Scientist: The target is a bacterial DUF503 domain-containing protein: MIIGTLIMSIHIPASESLKGKRAVLRSPLTRTRNSFNVSIAEVDHLDKWQRATIGVACVNTDQKHANATLDKVVELWNRESDLQILDYDISLETIGLEWS

The starting antibody Fv is: VH: QVHLEESGGGLVKPGGSLRLSCVASGFTFSNYYMSWIRQAPGKGLEWLSYIYPDSGSTSNADSMKGRFTISRDNARSSLYLQVHSLRVEDTAVYYCARNGPEKKRLPVVPMHWGQGTLVTVSS VL: QSALTQPPSASGTPGQRVTISCSGSSSKGGFLGIHWYQQLPGTAPKLLIYSNDKRPSGVPDRFSGSRSGTSASLAISGLRSEDEADYYCAALEVFTGAVVFGTGTKVTVL

Backbone model:
């Protein structure tokens, strides 16, 4: 079993409130949930108007497919005009299953 | 072609001040995060600051502690570092850098570097 | 205090494979992707690897990066005399958004 994780650090330059931040994040969050078999949420900087940390997780049987899915999530967020990715990290872990 | 040219370094006495400049060409300057990094003689790299494309936001290392101020002039494609209250340990080559191969996808970690400008703090 | 620790030196003969480790410690949320820089003697650093394992255009494929947890590695296959340089890892620290450079590794070609 493969567990893939993605962490994205986000800057939202025109945001002047938490309401403004949520408005910017709503579309990419919704489109990510609808386009990919992943769990996604804002996981840090919740009280910051212009920063967000986005966490993503997926389960797969293949490392290559898990990595490709998370790369596509990064591409979706990279196309957003109202935010900027500061940096990100993708991590893949193999979890052993006892039976065969 | 991306080009970054630092200037404003030189010999200065402790307690003195300098304004370092970096003139950029070969890219749309206003689209990119910019950074200052320094390297003391025989030592490793030390990140000082990056500044967001909109000039309103910065991230600064603790070593700057109110003595150094990063700024940019997008109309002149220029990055600045104002340094005050200089100490002997501030002796270093100061590098200007543009971050990342693509502005939205790439880290704020330096990708294209200038050749650096030497600041020597000595009595 | 967040840190990226590298061995101070590594060496090999021409044609060999040399690897450089980068071990992270962070008091707060860890590091994002690991990046690697080459600094030839008397020159500014150059980006070799970004986001753990990606090569910028113009970097030969004999340079490769990998990561497992808080440890990263740069590999130089087919070592050449022009690879004699200092090598630094770097990453953005998640919580603070600060950039941290590794301690540096001098690679010597014997």
């Amino acid at each position: 079993m493969i567990i893939g994780t993605l962490i994205m650090s986000i800057h939202i330059p025109a945001s002047e409130s938490l309401k403004g931040k949520r408005a910017v994040l709503r579309s990419p969050l919704t489109r990510t949930r609808n386009s990919f078999n992943v769990s996604i949420a804002e996981v840090d900087h919740l009280d910051k108007w212009q920063r967000a940390t986005i966490g993503v997780a997926c389960v797969n049987t293949d490392q290559k497919h898990a990595n490709a899915t998370l790369d596509k999530v990064v591409e979706l967020w990279n196309r957003e005009s109202d935010l900027q990715i500061l940096d990100y990290d993708i991590s893949l872990e193999t979890i052993g299953l006892e039976w065969s | 072609q991306v080009h970054l040219e630092e200037s404003g370094g030189g010999l200065v006495k402790p307690g003195g001040s300098l304004r370092l400049s970096c003139v950029a060409s070969g890219f749309t300057f206003s689209n990119y995060y910019m950074s200052w990094i320094r390297q003391a003689p025989g030592k490793g790299l030390e990140w000082l600051s990056y500044i967001y494309p909109d000039s309103g936001s910065t991230s600064n290392a603790d070593s700057m502690k109110g003595r150094f101020t990063i700024s940019r002039d997008n109309a002149r494609s220029s990055l600045y570092l104002q340094v005050h209250s200089l100490r002997v340990e501030d002796t270093a080559v100061y590098y200007c850098a543009r971050n990342g191969p693509e502005k939205k996808r790439l880290p704020v970690v330096p990708m294209h570097w200038g050749q650096g400008t030497l600041v020597t703090v000595s009595s | 205090q967040s840190a990226l620790t590298q061995p101070p030196s590594a060496s090999g003969t021409p044609g060999q494979r040399v690897t450089i480790s980068c071990s992270g410690s962070s008091s707060k949320g860890g590091f994002l992707g690991i990046h690697w820089y080459q600094q030839l003697p008397g020159t500014a650093p150059k980006l070799l690897i970004y986001s753990n394992d990606k090569r910028p255009s113009g970097v030969p494929d004999r340079f490769s990066g990998s990561r497992s947890g808080t440890s990263a590695s740069l590999a130089i296959s087919g070592l050449r005399s022009e690879d004699e340089a200092d090598y630094y890892c770097a990453a953005l620290e998640v919580f603070t958004g600060a950039v941290v450079f590794g301690t540096g590794t001098k690679v010597t070609v014997l």

Where do they meet?

Colleague: Mainly along the target's strand from Gln84 to Asp89, and at His11 on another strand. Binder residues carry HC or LC, for heavy or light chain, numbered sequentially along each; all others are the target's. Every structure and outcome here is computed, with no experiment behind it.

Scientist: Is LC L32W/S51L tolerated without loss of affinity?

Colleague: No, predicted affinity falls sharply. In CDR-L1, LC Leu32 rests against Ile7 and Asp87 through Asp89, while LC Ser51 only grazes Tyr88. The bulkier pair may not fit, but the variant has no reliable pose to examine.

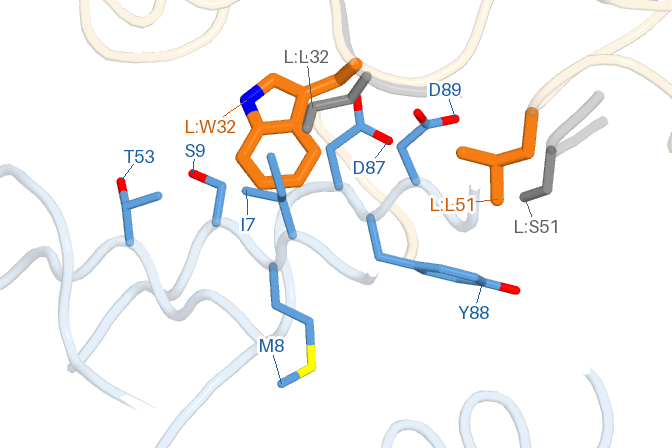
LC L32W/S51L near Ile7 and Asp87 through Asp89, with old side chains gray, new ones orange and target residues blue. Here and below, any dashes link polar atoms that lie close in one sampled model; the text follows the consensus of the predictions, so the two can differ.

Scientist: Would you expect HC E102V with LC G33S to loosen the hold?

Colleague: No, the modelled hold tightens. HC Val102 lies against Gln84, where glutamate made no lasting contact. LC Ser33 bonds to Tyr88's backbone, as glycine did, and adds a hydrogen bond to Asp89. HC Arg105 also gains one to Tyr88. Either edit could be responsible, and both enter the running best.

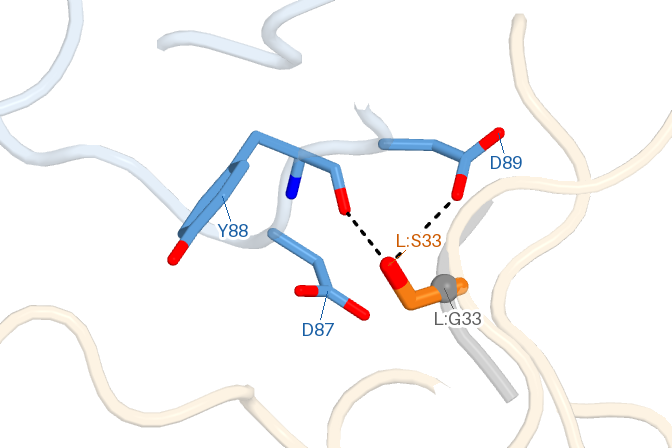
LC G33S beside Asp87, Tyr88 and Asp89.

Scientist: How does LC L32Y/H35G change affinity?

Colleague: It probably lowers it greatly, and no dependable pose emerges. Glycine cannot supply LC His35's hydrogen bond to Asp87. An aromatic again replaces LC Leu32, so crowding is plausible, though unproven.

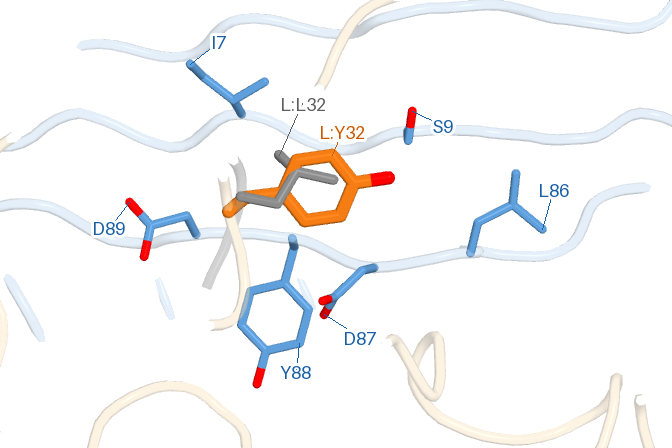
LC L32Y laid onto the earlier pose, near Ile7 and Leu86 through Asp89.

Scientist: Can HC K103G be regarded as beneficial?

Colleague: No, it is predicted to be inconsequential, so the lysine stays. This CDR-H3 residue hydrogen-bonds with Asn78, Glu80 and Leu83 and touches Ser81 and Gln84. Glycine makes just a backbone bond to Gln84, suggesting that the side chain is dispensable.

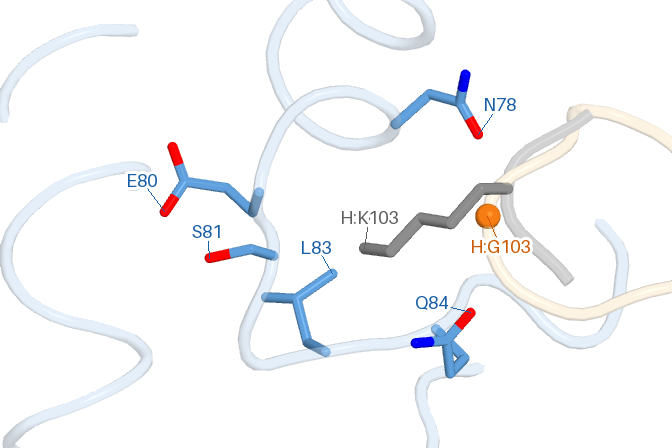
HC K103G near Asn78, Glu80, Leu83 and Gln84.

Scientist: Does HC Y52L/V108S weaken binding?

Colleague: No, predicted binding looks unaffected, and the running best stands. HC Leu52 keeps the tyrosine's contact with His11 but loses Leu86. HC Ser108 retains the valine's packing and backbone pairing with Leu86, adding another hydrogen bond. Main-chain pairing can survive a side-chain swap, which may explain the tolerance.

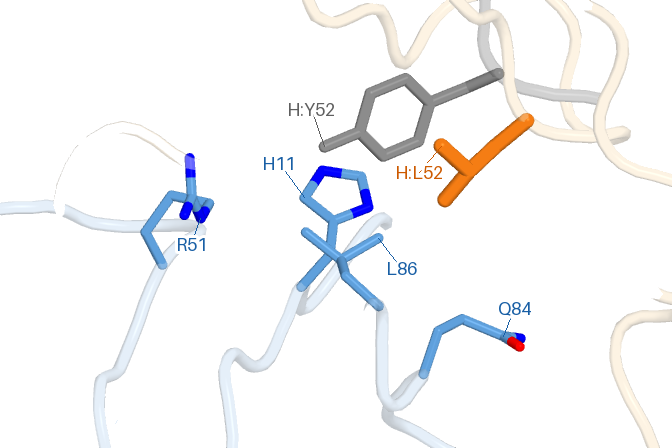
HC Y52L near His11, Gln84 and Leu86.

Scientist: With HC T58I and LC N52Y, is binding increased, decreased or unchanged?

Colleague: Increased, by prediction, and both edits are carried forward. HC Ile58 reaches His11, where threonine had no stable contact. LC Tyr52 preserves the asparagine's hydrogen bond to Asp89 and also packs against it. Elsewhere, HC Tyr33 bonds to His11, LC Arg67 bonds to Ile90's backbone, and HC Tyr52 trades Leu86 for Pro13. The gain belongs to the pair.

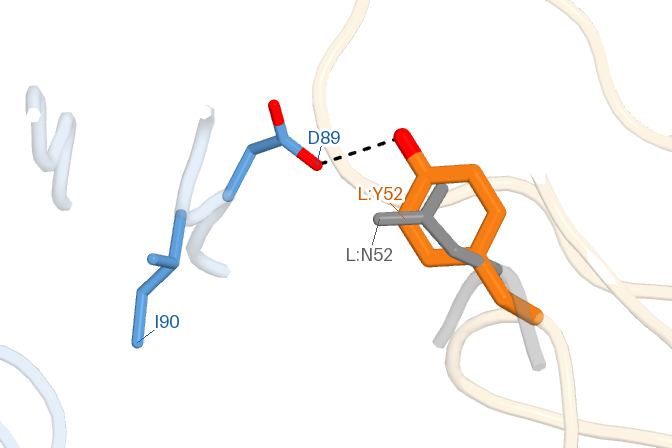
LC N52Y beside Asp89 and Ile90.

Scientist: Is HC R105P tolerated?

Colleague: No, some computed affinity is lost. From CDR-H3, HC Arg105 forms salt bridges with Asp71 and Glu75 on a helix, lies against Val74 and Asn78, and hydrogen-bonds to Tyr88. Proline, short and uncharged, merely brushes Asn78 and Tyr88.

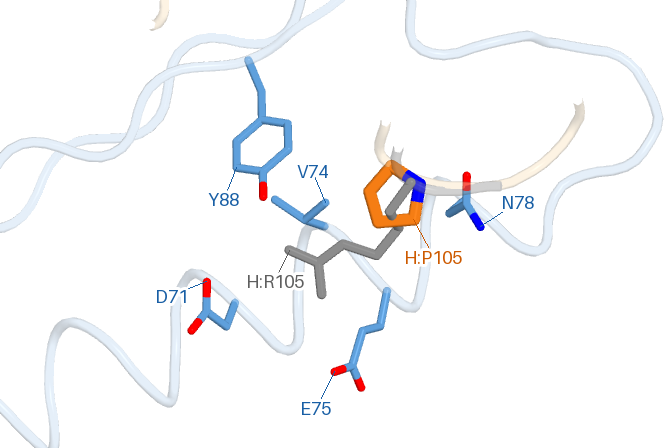
HC R105P facing Asp71, Glu75, Asn78 and Tyr88.

Scientist: Would HC Y52M with LC S33N loosen the hold?

Colleague: Yes, the predicted hold is much looser. HC Met52 preserves the contacts with His11 and Pro13. LC Asn33 still bonds to Tyr88's backbone but switches from Asp89 to Asp87, and LC Tyr52 loses Asp89 too. That disruption is a likely cause, though the edits aren't separated.

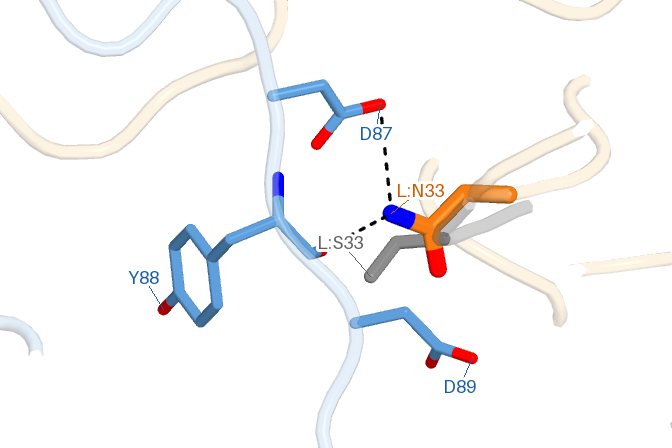
LC S33N beside Asp87, Tyr88 and Asp89.

Scientist: What does HC Y33K do to affinity?

Colleague: It probably lowers it steeply. In CDR-H1, HC Tyr33 hydrogen-bonds to His11 and packs against His11, Gln84 and Leu86. Lysine holds none of these, and HC Tyr52 loses Pro13. The patch seems to suit a broad ring with a polar tip better than a flexible charged chain.

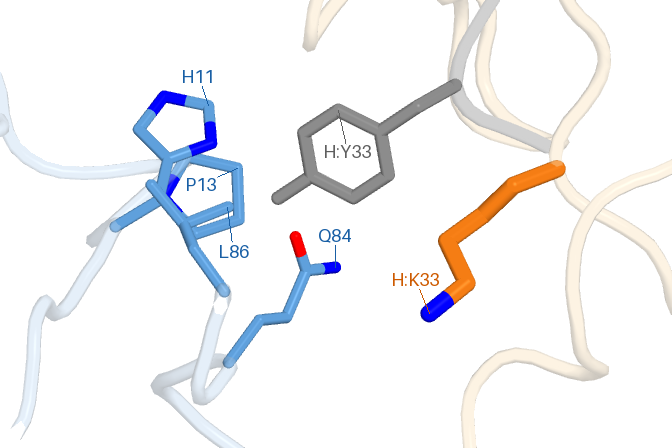
HC Y33K near His11, Pro13, Gln84 and Leu86.

Scientist: Is LC Y52H/L92W beneficial?

Colleague: No, it is highly detrimental in the prediction. LC His52 hardly reaches Asp89. LC Trp92 adds Ser9 and Arg51 to the leucine's contacts with Leu86 and Asp87, but HC Tyr33 loses its His11 bond and Gln84 contact. Extra bulk may displace established interactions, although either edit could be at fault.

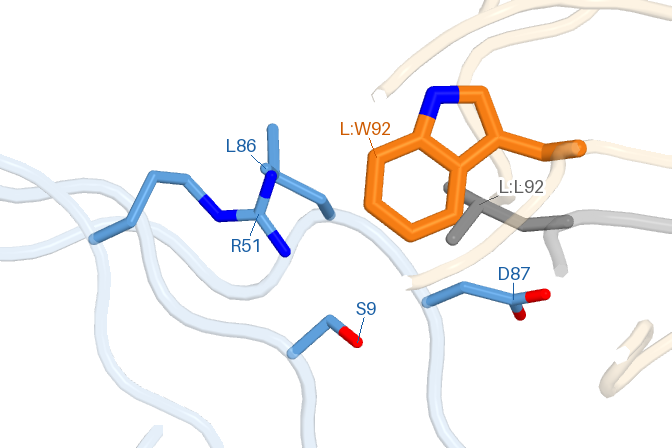
LC L92W among Ser9, Arg51, Leu86 and Asp87.

Scientist: Does HC R105P with LC G97D weaken binding?

Colleague: Yes, modelled binding weakens. LC Asp97 forms a salt bridge with Arg51, which glycine scarcely touched. That apparently cannot make up for losing HC Arg105's bridges to the helix.

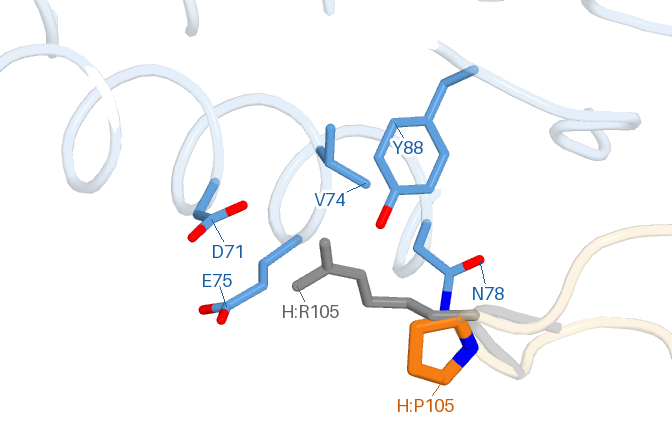
HC R105P, from the variant with LC G97D, near Asp71, Glu75 and Tyr88.

Scientist: How would you classify binding for HC R105P with LC V94A?

Colleague: Decreased, as computed. Proline again gives up the salt bridges, which probably explains the loss. In CDR-L3, LC Ala94 only skims Ile7, Ser9, His45 and Thr53, as valine did, plus Arg51.

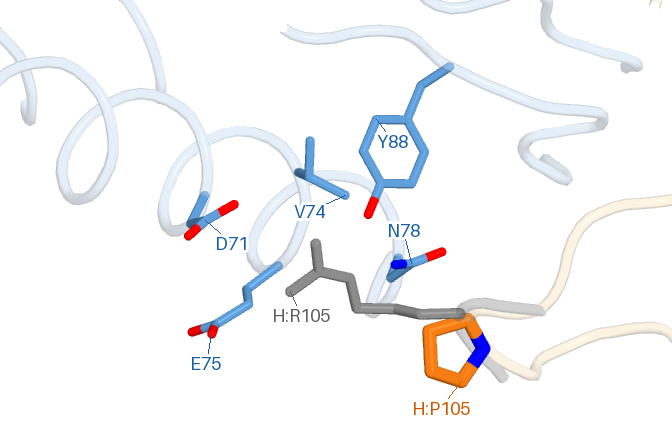
HC R105P, from the variant with LC V94A, near Asp71, Glu75 and Tyr88.

Scientist: Is HC Y33V/R105Y tolerated?

Colleague: No, predicted affinity drops heavily. Neither new residue holds a contact. Valine seems too short to span His11, Gln84 and Leu86, and tyrosine lacks the charge to pair with Asp71 and Glu75.

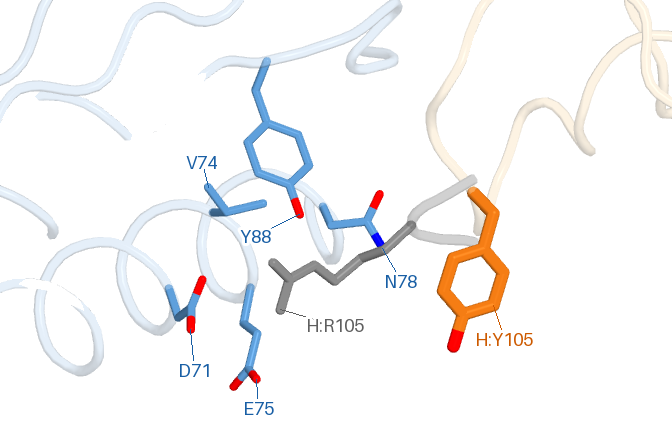
HC R105Y facing Asp71, Val74, Glu75 and Tyr88.

Scientist: Would you expect LC G97M to loosen the hold?

Colleague: No, the expected hold is about the same, and the edit isn't kept. Where glycine grazed Arg51, methionine nestles against Ser9, His45, Arg51 and Leu86. The contacts don't explain why this brings no gain.

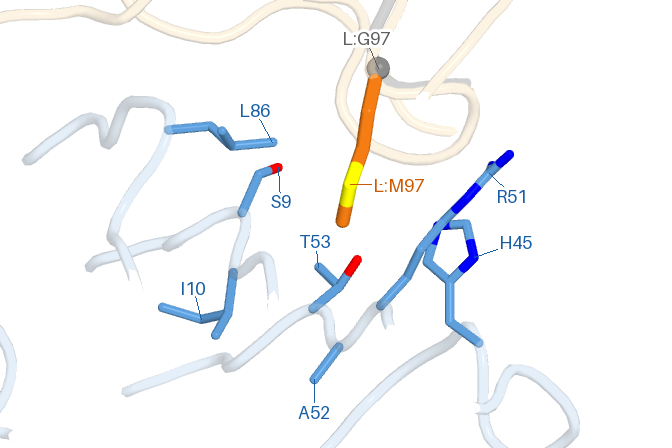
LC G97M among Ser9, His45, Arg51 and Leu86.

Scientist: How does HC S55R with LC Y52D change affinity?

Colleague: It probably cuts it severely. HC Arg55 finds no partner, where serine lightly touched His11, Pro13 and Gln50. LC Asp52 puts a negative charge beside Asp89 in place of a hydrogen bond, and LC Ser33 also loses Asp89. Repulsion is the likelier cause.

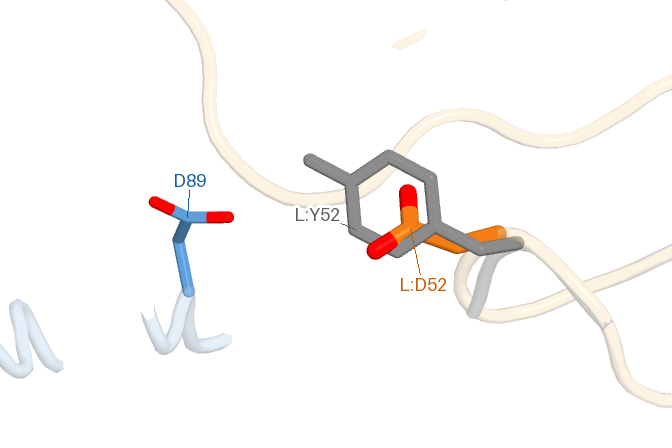
LC Y52D beside Asp89.

Scientist: Can LC V94A alone be regarded as beneficial?

Colleague: Yes, it is predicted to help, and it joins the running best. The valine's glancing contacts give way to hydrogen bonds from LC Ala94's backbone to Ser9 and Thr53, though LC Phe95 loses its bond to His45. A smaller side chain may let the loop settle closer, a benefit presumably masked earlier by HC R105P.

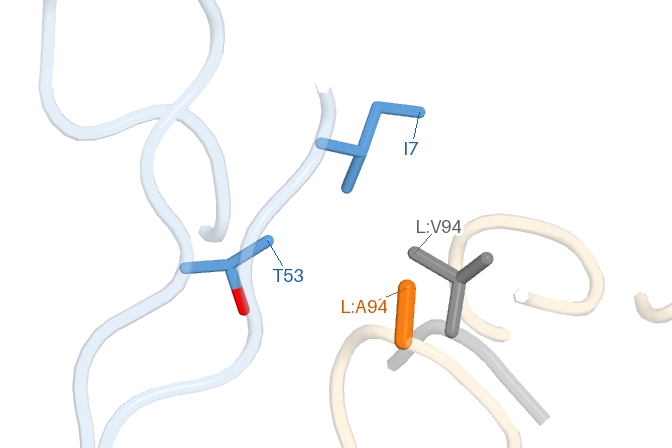
LC V94A near Ile7 and Thr53.

Scientist: Does HC Y33N/K103L weaken binding?

Colleague: Yes, greatly, according to the prediction. HC Asn33 retains only a faint touch on Gln84, and HC Leu103 loses the lysine's bonds to Asn78, Glu80, Leu83 and Gln84. Since glycine is tolerated at HC 103, the missing tyrosine is the stronger suspect, though leucine could contribute.

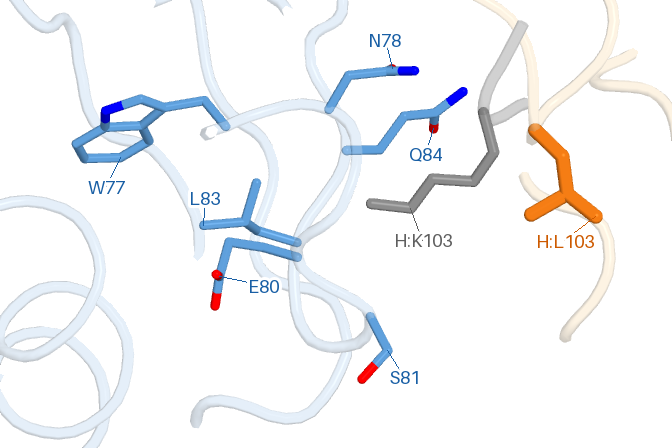
HC K103L near Asn78, Glu80, Leu83 and Gln84.

Scientist: For HC Y52R, is binding increased, decreased or unchanged?

Colleague: Predicted binding is sharply decreased, and the pose changes. Instead of packing on His11 and Pro13, HC Arg52 bonds to the backbones of Asn78, Glu80 and Leu83. Leucine's tolerance in an earlier pair suggests that charge or length is the trouble, more than losing the ring.

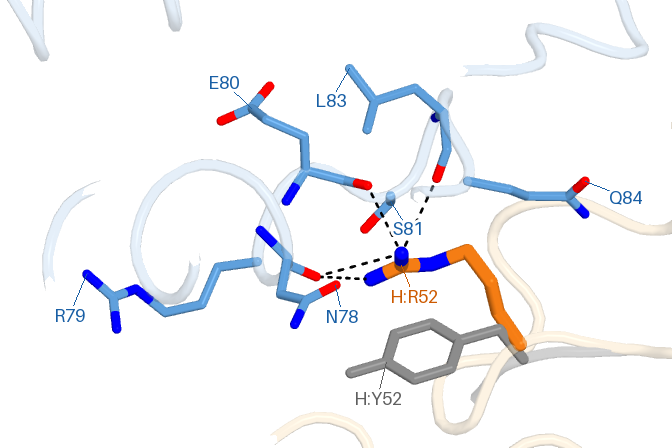
HC Y52R near Asn78, Glu80 and Leu83, with the old binder laid onto the new pose.

Scientist: Which design is best overall?

Colleague: The one combining HC T58I/E102V and LC G33S/N52Y/V94A, which has a confident modelled interface and is predicted to bind far better than the start: VH: QVHLEESGGGLVKPGGSLRLSCVASGFTFSNYYMSWIRQAPGKGLEWLSYIYPDSGSISNADSMKGRFTISRDNARSSLYLQVHSLRVEDTAVYYCARNGPVKKRLPVVPMHWGQGTLVTVSS VL: QSALTQPPSASGTPGQRVTISCSGSSSKGGFLSIHWYQQLPGTAPKLLIYSYDKRPSGVPDRFSGSRSGTSASLAISGLRSEDEADYYCAALEAFTGAVVFGTGTKVTVL

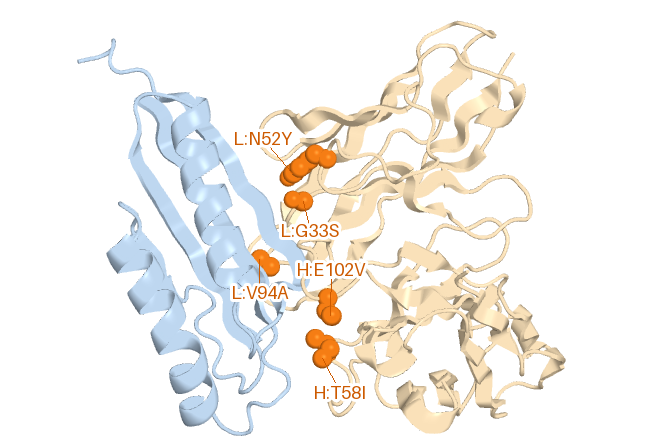
The final complex, with the target pale blue, the binder pale orange and changed side chains as orange spheres.

Scientist: What does this target want from a binder?

Colleague: The predictions favor tyrosine at HC 33 across His11, Gln84 and Leu86, with uncharged packing from HC 52, 58 and 102 nearby. They favor arginine at HC 105 against Asp71 and Glu75, and backbone pairing between HC 108 and Leu86. Asp89 suits LC Ser33, LC Tyr52 and positively charged LC Arg67, while Asp87 pairs with LC His35. A small residue at LC 94 appears to let the backbone reach Ser9 and Thr53.

They disfavor replacing HC Tyr33 or HC Arg105, and arginine at HC 52. On evidence from paired edits only, they also disfavor negative charge beside Asp89 and large aromatics at LC 32 or 92. Added contacts alone, as at LC 97, need not improve predicted binding.